# Mutating a nanobody against a Hymenobacter STAS/SEC14 protein

The target is a STAS/SEC14 domain-containing protein from Hymenobacter, or possibly one domain of it: MPASPAESLAITYEAEEEVLVGRWRRNHSDPDLPEVFELLVEAALKAGHCRFWLLDLRERTWHPPTFQKWFDNLLSQQVVQVLGRPVFLACVATEQNRADIESIATQVRLRQQAQEEFYPYFFNNEGAARDWLLYHRQQEKA

The starting binder is a 114-residue nanobody: QVQLVESGGGLVQAEGSLRLSCLVSGDGFIFGFLGWYRQAPGKQREFVARIFGNGSTSYADSVRGRFTISKDNSKKTLYLQMGSLQPEDTAVYYCRLLAPDIYWGQGTQVTVSS

A model of the two together, with the target as the first chain:
Amino acid sequence: MPASPAESLAITYEAEEEVLVGRWRRNHSDPDLPEVFELLVEAALKAGHCRFWLLDLRERTWHPPTFQKWFDNLLSQQVVQVLGRPVFLACVATEQNRADIESIATQVRLRQQAQEEFYPYFFNNEGAARDWLLYHRQQEKA
Amino acid sequence: QVQLVESGGGLVQAEGSLRLSCLVSGDGFIFGFLGWYRQAPGKQREFVARIFGNGSTSYADSVRGRFTISKDNSKKTLYLQMGSLQPEDTAVYYCRLLAPDIYWGQGTQVTVSS
Repeated sequence: MPASPAESLAITYEAEEEVLVGRWRRNHSDPDLPEVFELLVEAALKAGHCRFWLLDLRERTWHPPTFQKWFDNLLSQQVVQVLGRPVFLACVATEQNRADIESIATQVRLRQQAQEEFYPYFFNNEGAARDWLLYHRQQEKA
Repeated sequence: QVQLVESGGGLVQAEGSLRLSCLVSGDGFIFGFLGWYRQAPGKQREFVARIFGNGSTSYADSVRGRFTISKDNSKKTLYLQMGSLQPEDTAVYYCRLLAPDIYWGQGTQVTVSS
């Protein structure tokens, strides 16, 4: 029986750092990735339109064709048009999956340059991901 | 301002069909996240179906194969075609839009008699 999105993905908003955190739990089913974006957008809206996301993908089952659908142009447009521009997406992945995920994210960024500003970027540890989000938040205050 | 108005509910016999509509006025229909939810008496509101900007759809397990979500961008209308209805589908059905804010319609009652 497939798990519901809420059972496979823990979403929290860290108000002091202004970061929306999504963590996949270890299980054998994985929710549809566009459905995950809708859950994150809902949480971001409730948190005052949070545009700084940390996604911990280390325990997620990796399926490259499904992951590519996250970042088709129309879906990415929906996220930024609902929340505002840009949306920073720091993804934490295992070394085992990082190269494939990073290649897809690079292709997404190239397609989305000036229009959507949805910036998926991949890290092999959470500290680096959080530093990257902090850097960009500080640049908006300058 | 954004407003969502559901219609098409009613009383239907088991195994029957209904088509719900949700008219969206204001901005957000094209780019927003659209879906259908339902709430049976004494239960929490639950997800039924959603449709994304790329045309992909997602359904609750309890309705997969029986319900079809679709939209018409020119009419700014979201649809739910419900087939093979059962008494357990009895609920108030709501459309929801995630746009600059979270918007709900007023709901439309669907009652399935046995």

The site is mostly helical. One stretch of the target presents acidic Glu35, Glu38 and Glu42 alongside nonpolar Pro34, Val41 and Leu45, with His49 in a loop beyond. Another runs from Lys69 through Leu75 and Gln78 to Val82.

Residues are numbered sequentially along each chain, not by an antibody scheme. Each design is built from the baseline, the best design so far. All structures and effects on binding here are computed predictions, not measurements.

## Phe52 to Tyr

Predicted binding by the Phe52 to Tyr variant falls far short of the baseline's. In the baseline, this CDR2 ring rests against the target's Pro34, Glu35 and Leu75. With tyrosine, no reliable complex emerges. The added hydroxyl may be hard to fit or to satisfy in this partly greasy spot, and Phe52 stays.

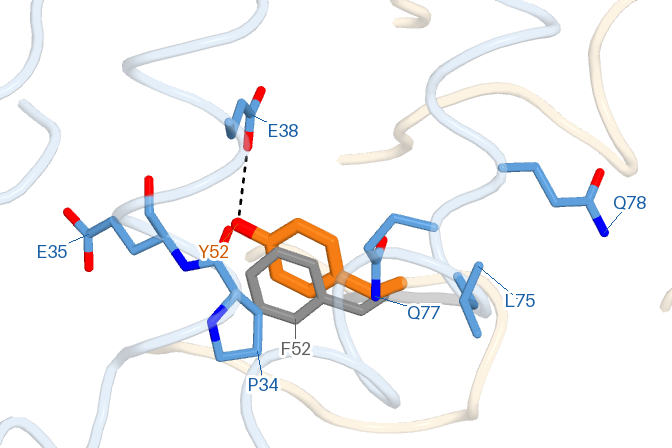
Phe52 to Tyr near the target's Pro34, Glu35 and Leu75, with the old side chain gray, the new one orange and target residues blue. These views use one predicted model apiece and draw its polar contacts as dashes; the discussion ignores those that don't recur across predictions.

## Ser56 to Glu

Built from the baseline, the Ser56 to Glu variant is predicted to be the stronger binder. The CDR2 serine only grazes the target's Pro34, whereas the longer, negatively charged glutamate reaches Lys69 and forms a salt bridge. That plausibly outweighs a lost hydrogen bond between the binder's Asn54 and the target's Asp72. Glu56 joins the baseline.

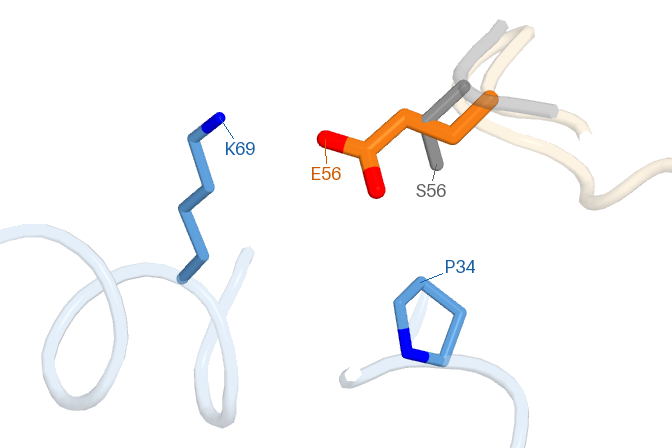
Ser56 to Glu, with the target's Pro34 and Lys69.

## Arg50 to Asn and Asp101 to Trp

For Arg50 to Asn with Asp101 to Trp, the predicted change in binding is a large decrease. Arg50 in CDR2 forms salt bridges with the target's Glu35 and Glu38, while Asp101 in CDR3 just brushes Leu45 and His49. The variant cannot be placed with confidence. Losing a positive charge beside two glutamates is a likely cost, but the bulky tryptophan could also interfere. Neither is kept.

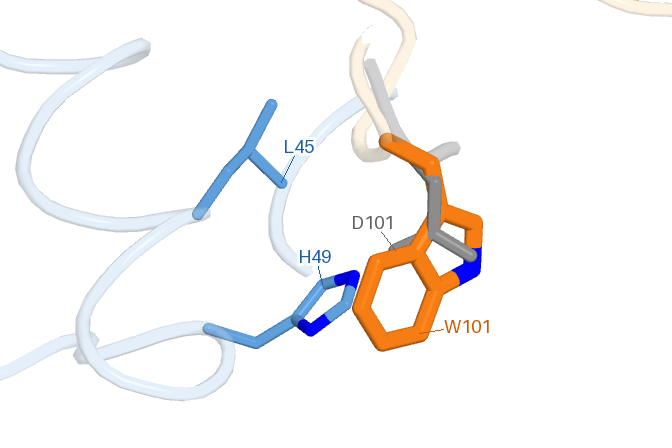
Asp101 to Trp, drawn on the baseline pose beside the target's Leu45 and His49.

## Gly32 to Asn and Ile102 to Met

Together, Gly32 to Asn and Ile102 to Met are predicted to reduce affinity sharply. The backbone of Gly32 in CDR1 hydrogen-bonds to the target's Gln78, and Ile102 in CDR3 lies against Leu45 and Lys46. The variant's binding mode is uncertain. A side chain at 32 might crowd the backbone contact, or flexible methionine might fit less snugly than isoleucine. Both are dropped.

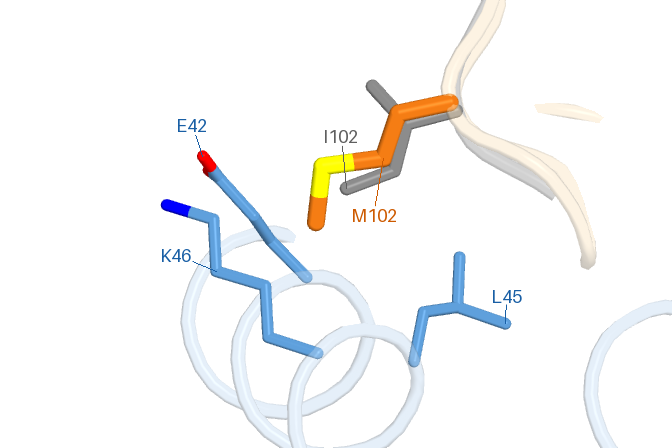
Ile102 to Met, drawn on the baseline pose with the target's Glu42, Leu45 and Lys46.

## Phe33 to Ile and Asn54 to Tyr

Phe33 to Ile with Asn54 to Tyr yields a binder expected to grip the target far less firmly than the baseline. Phe33 in CDR1 spans both stretches of the site, touching the target's Glu38, Val41, Gln78 and Val82. Asn54 sits against Leu74 and Leu75. No dependable complex is predicted, perhaps because isoleucine lacks the ring's reach or because tyrosine needs too much room. The baseline stands.

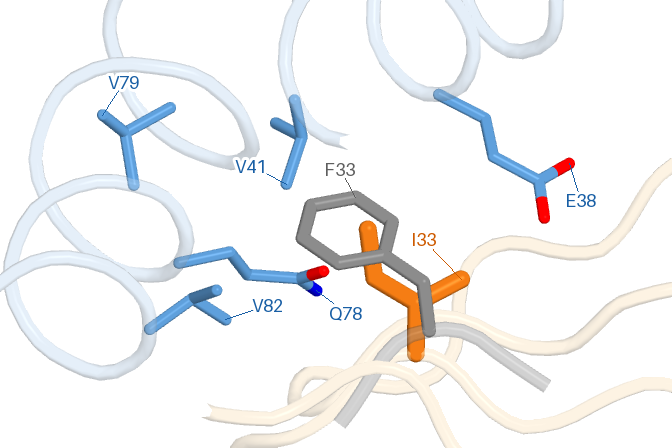
Phe33 to Ile among the target's Glu38, Val41, Gln78, Val79 and Val82.

## Phe31 to Asp and Arg96 to Gln

Modelled binding with Phe31 to Asp and Arg96 to Gln trails the baseline by a wide margin. Phe31 in CDR1 leans on the target's Gln81 and makes a backbone hydrogen bond to Gln78. Arg96 in CDR3 pairs with Glu38 and Glu42. The variant has no clear placement. Both mutations make the binder more negative, which probably suits this acidic site poorly, and neither carries forward.

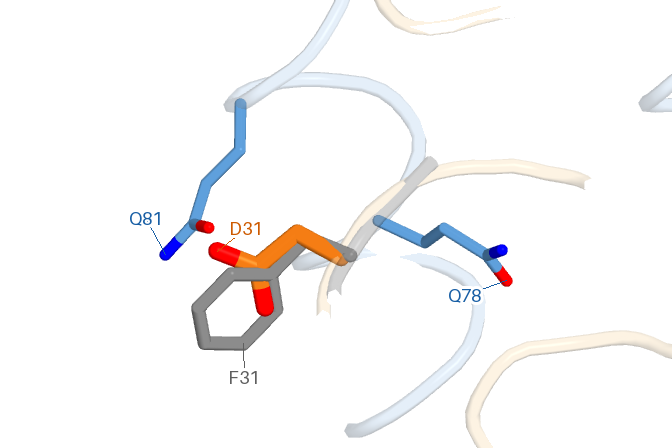
Phe31 to Asp, drawn on the baseline pose next to the target's Gln78 and Gln81.

## Gly32 to Leu and Phe33 to Lys

The variant with Gly32 to Leu and Phe33 to Lys is predicted to be much the weaker binder. Again the complex is too uncertain to read. Leucine adds bulk where the binder's backbone meets the target's Gln78, and lysine puts a charge where a ring covered Val41 and Val82. Either could be responsible, and both are set aside.

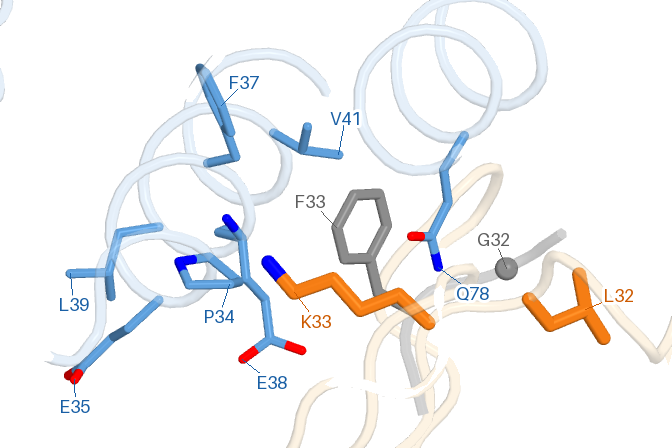
Gly32 to Leu and Phe33 to Lys, drawn on the baseline pose near the target's Glu38, Val41 and Gln78.

## Arg50 to Phe and Phe52 to Leu

The computed effect of Arg50 to Phe with Phe52 to Leu is a steep drop in binding. Phenylalanine cannot reproduce the arginine's salt bridges to the target's Glu35 and Glu38, and leucine offers Pro34 and Leu75 a smaller surface than the old ring. With no trustworthy structure and two simultaneous changes, the cause stays open. The baseline is unchanged.

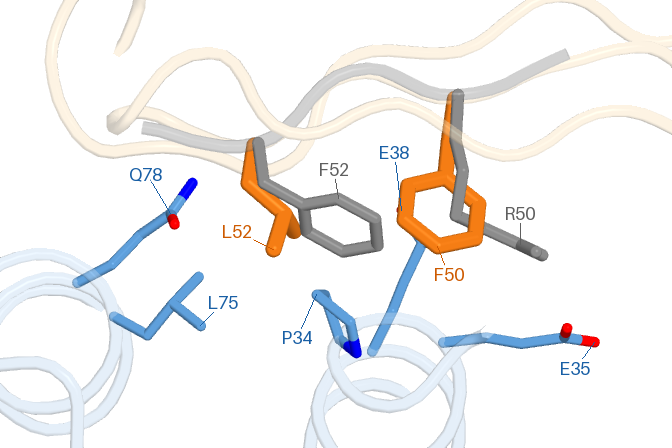
Arg50 to Phe and Phe52 to Leu, drawn on the baseline pose with the target's Pro34, Glu35, Glu38 and Leu75.

## Asn54 to Ser

In the modelled complex, Asn54 to Ser is roughly neutral for affinity. The asparagine contacts the target's Leu74 and Leu75, while the shorter serine hardly reaches Leu74. Meanwhile, the binder's Phe33 picks up Leu75, which may compensate. Either small polar residue seems acceptable here, and the baseline keeps Asn54.

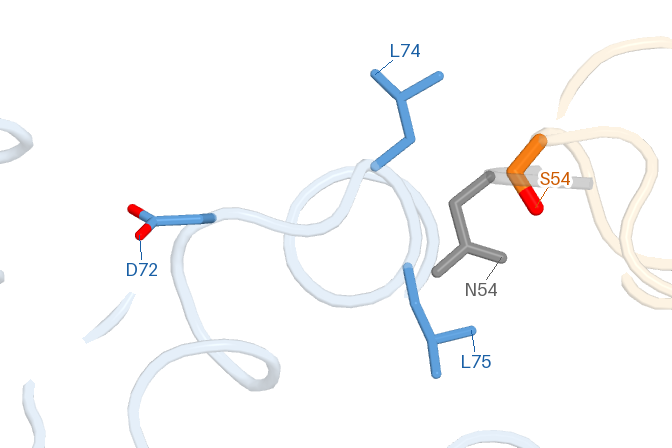
Asn54 to Ser beside the target's Asp72, Leu74 and Leu75.

## Asn54 to Arg and Ser58 to Asp

Asn54 to Arg with Ser58 to Asp gives a much looser predicted grip on the target. Arg54 keeps contact with the target's Leu74 but gives up Leu75. Position 58, also in CDR2, shifts from skimming Glu35 to skimming Pro34, and the binder's Phe52 loses touch with Glu35.

These small shifts do not fully explain so large a drop, though repulsion between the new aspartate and the target's Glu35 may contribute. Neither mutation is retained.

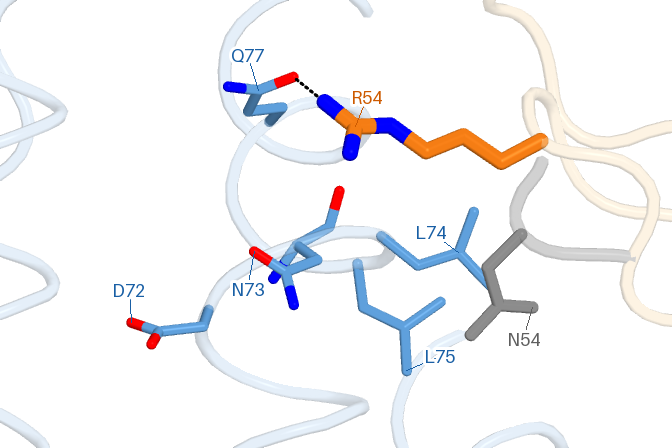
Asn54 to Arg, with the target's Asp72, Leu74 and Leu75.

## Phe52 to Leu and Pro100 to Arg

With Phe52 to Leu and Pro100 to Arg, predicted binding surpasses the baseline's. Leu52 keeps the nonpolar contacts with the target's Pro34 and Leu75 and lets go of Glu35. Arg100 in CDR3 makes the same backbone hydrogen bond to His49 that proline did.

The surroundings rearrange. The binder's framework Tyr37 gains a hydrogen bond to the target's Glu38, Ser58 gains one to the target's Asp32, and Arg50 settles against Pro34. The salt bridges from Arg50 to the target's Glu35 and from Glu56 to its Lys69 disappear.

Neither mutation can take sole credit, and both enter the baseline. Since leucine is accommodated here, the earlier loss with Arg50 to Phe more likely came from replacing the arginine.

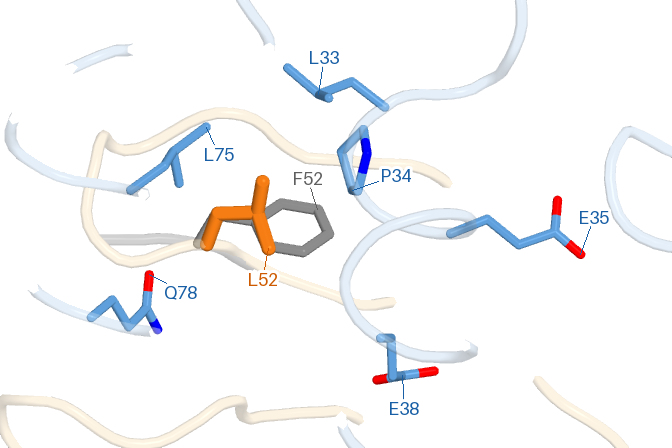
Phe52 to Leu near the target's Pro34, Glu35 and Leu75.

## Asn54 to Ser and Leu98 to Asp

Combining Asn54 to Ser with Leu98 to Asp is expected to make a far weaker binder. Leu98 in CDR3 nestles against the target's Glu42 and Leu45, and the variant finds no convincing fit. Ser54 alone made little difference on an earlier baseline, so suspicion falls on Asp98, which trades a greasy contact for a negative charge beside a glutamate. Both are discarded.

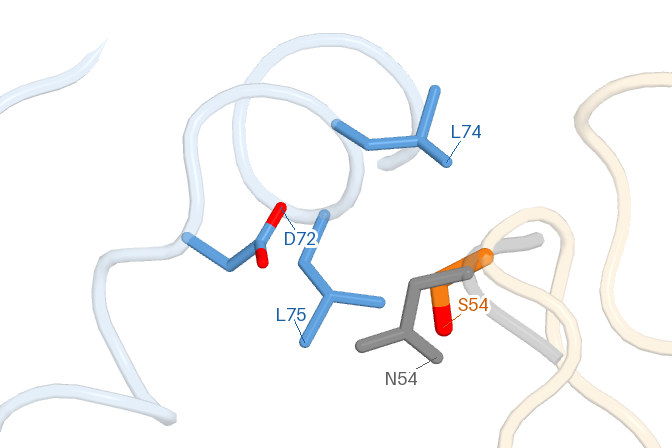
Asn54 to Ser, drawn on the baseline pose by the target's Asp72, Leu74 and Leu75.

## Phe31 to Pro and Gly53 to Ala

For Phe31 to Pro with Gly53 to Ala, the predicted change in binding is an increase. Both positions keep their backbone hydrogen bonds to the target's Gln78, and both now pack against it too. Pro31 still touches Gln81 but gives up Val82. Elsewhere, the binder's Phe33 gains contact with the target's Val79, and Glu56 recovers its salt bridge to Lys69.

Proline and alanine both restrict backbone motion, so they may steady CDR1 and CDR2 around the glutamine. The pair becomes part of the baseline.

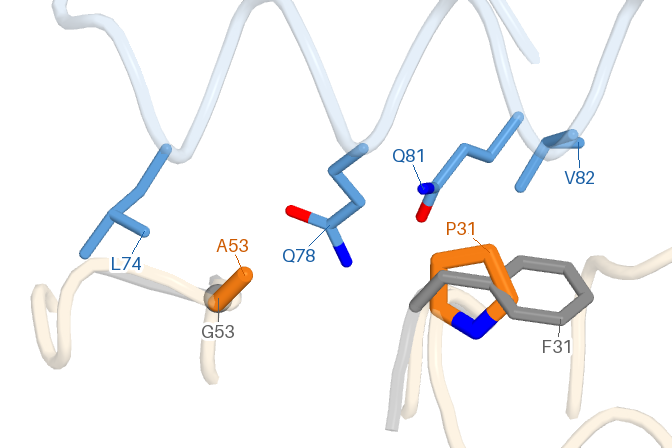
Phe31 to Pro and Gly53 to Ala, with the target's Leu74, Gln78, Gln81 and Val82.

## Leu98 to Ile

Leu98 to Ile is a strongly affinity-reducing change in the prediction. Leucine contacts the target's Val41, Glu42 and Leu45, but isoleucine meets only Glu38. The binder's Arg96 also stops packing against Glu38. The two side chains are the same size, so shape is the likely issue: isoleucine branches closer to the backbone and apparently cannot fill the same space. Leu98 stays.

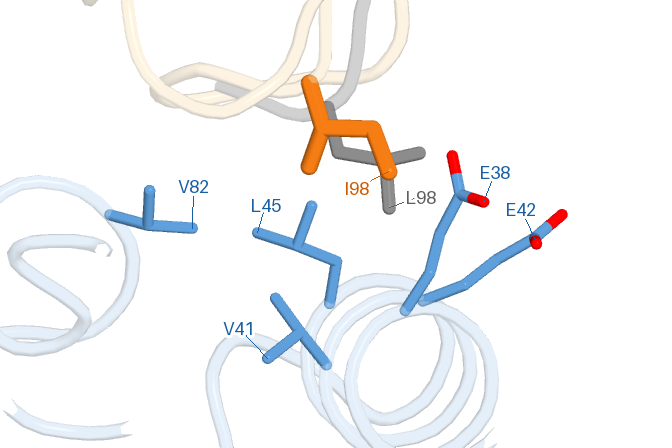
Leu98 to Ile among the target's Glu38, Val41, Glu42 and Leu45.

## Phe33 to His and Arg100 to Val

Phe33 to His with Arg100 to Val produces a binder predicted to hold the target much less firmly. In the baseline, Phe33 sits among the target's Val41, Gln78, Val79 and Val82, and the backbone of Arg100 bonds to His49. The variant's position on the target is unresolved. Histidine may be too polar for those valines, though valine at 100 could also disturb CDR3. Neither is adopted.

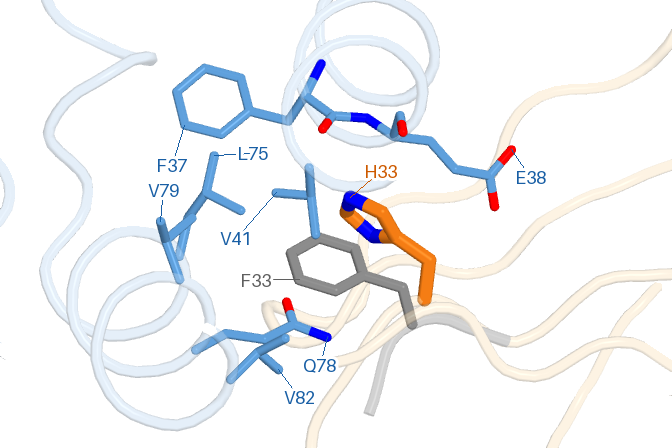
Phe33 to His, drawn on the baseline pose with the target's Val41, Gln78, Val79 and Val82.

## The resulting nanobody

The best design carries Phe31 to Pro, Phe52 to Leu, Gly53 to Ala, Ser56 to Glu and Pro100 to Arg. Its interface is modelled with confidence, and it is predicted to bind far better than the starting nanobody.

Its sequence is: QVQLVESGGGLVQAEGSLRLSCLVSGDGFIPGFLGWYRQAPGKQREFVARILANGETSYADSVRGRFTISKDNSKKTLYLQMGSLQPEDTAVYYCRLLARDIYWGQGTQVTVSS

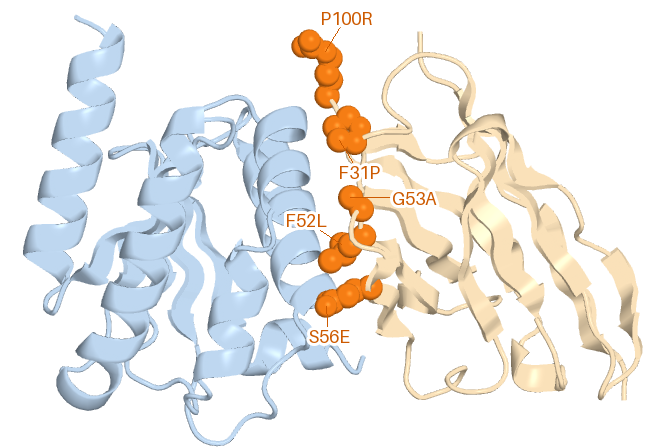
The whole final complex, with the target pale blue, the binder pale orange and side chains that differ from the start as orange spheres.

## What this target wants

The predictions favor a nonpolar center, with the binder's Phe33 over the target's Val41, Val79 and Val82, and Leu98 against Val41 and Leu45. On the flanks, Leu52 covers the target's Pro34 and Leu75, and Ile102 meets Leu45 and Lys46.

They also favor complementary charges: binder arginines at 50 and 96 facing the target's Glu38 and Glu42, and glutamate at 56 reaching Lys69. Compact residues at binder positions 31, 32 and 53 suit the backbone hydrogen bonds to the target's Gln78. Position 100 holds the target's His49 through its backbone, and 54 accepts a small polar side chain.

The clearest things to avoid in the binder are isoleucine at 98 and tyrosine at 52, each a large predicted loss on its own. Replacing Gly32, Phe33, Arg50 or Arg96, enlarging residue 54, or adding negative charge near the target's glutamates also looks risky, although that evidence comes only from paired mutations.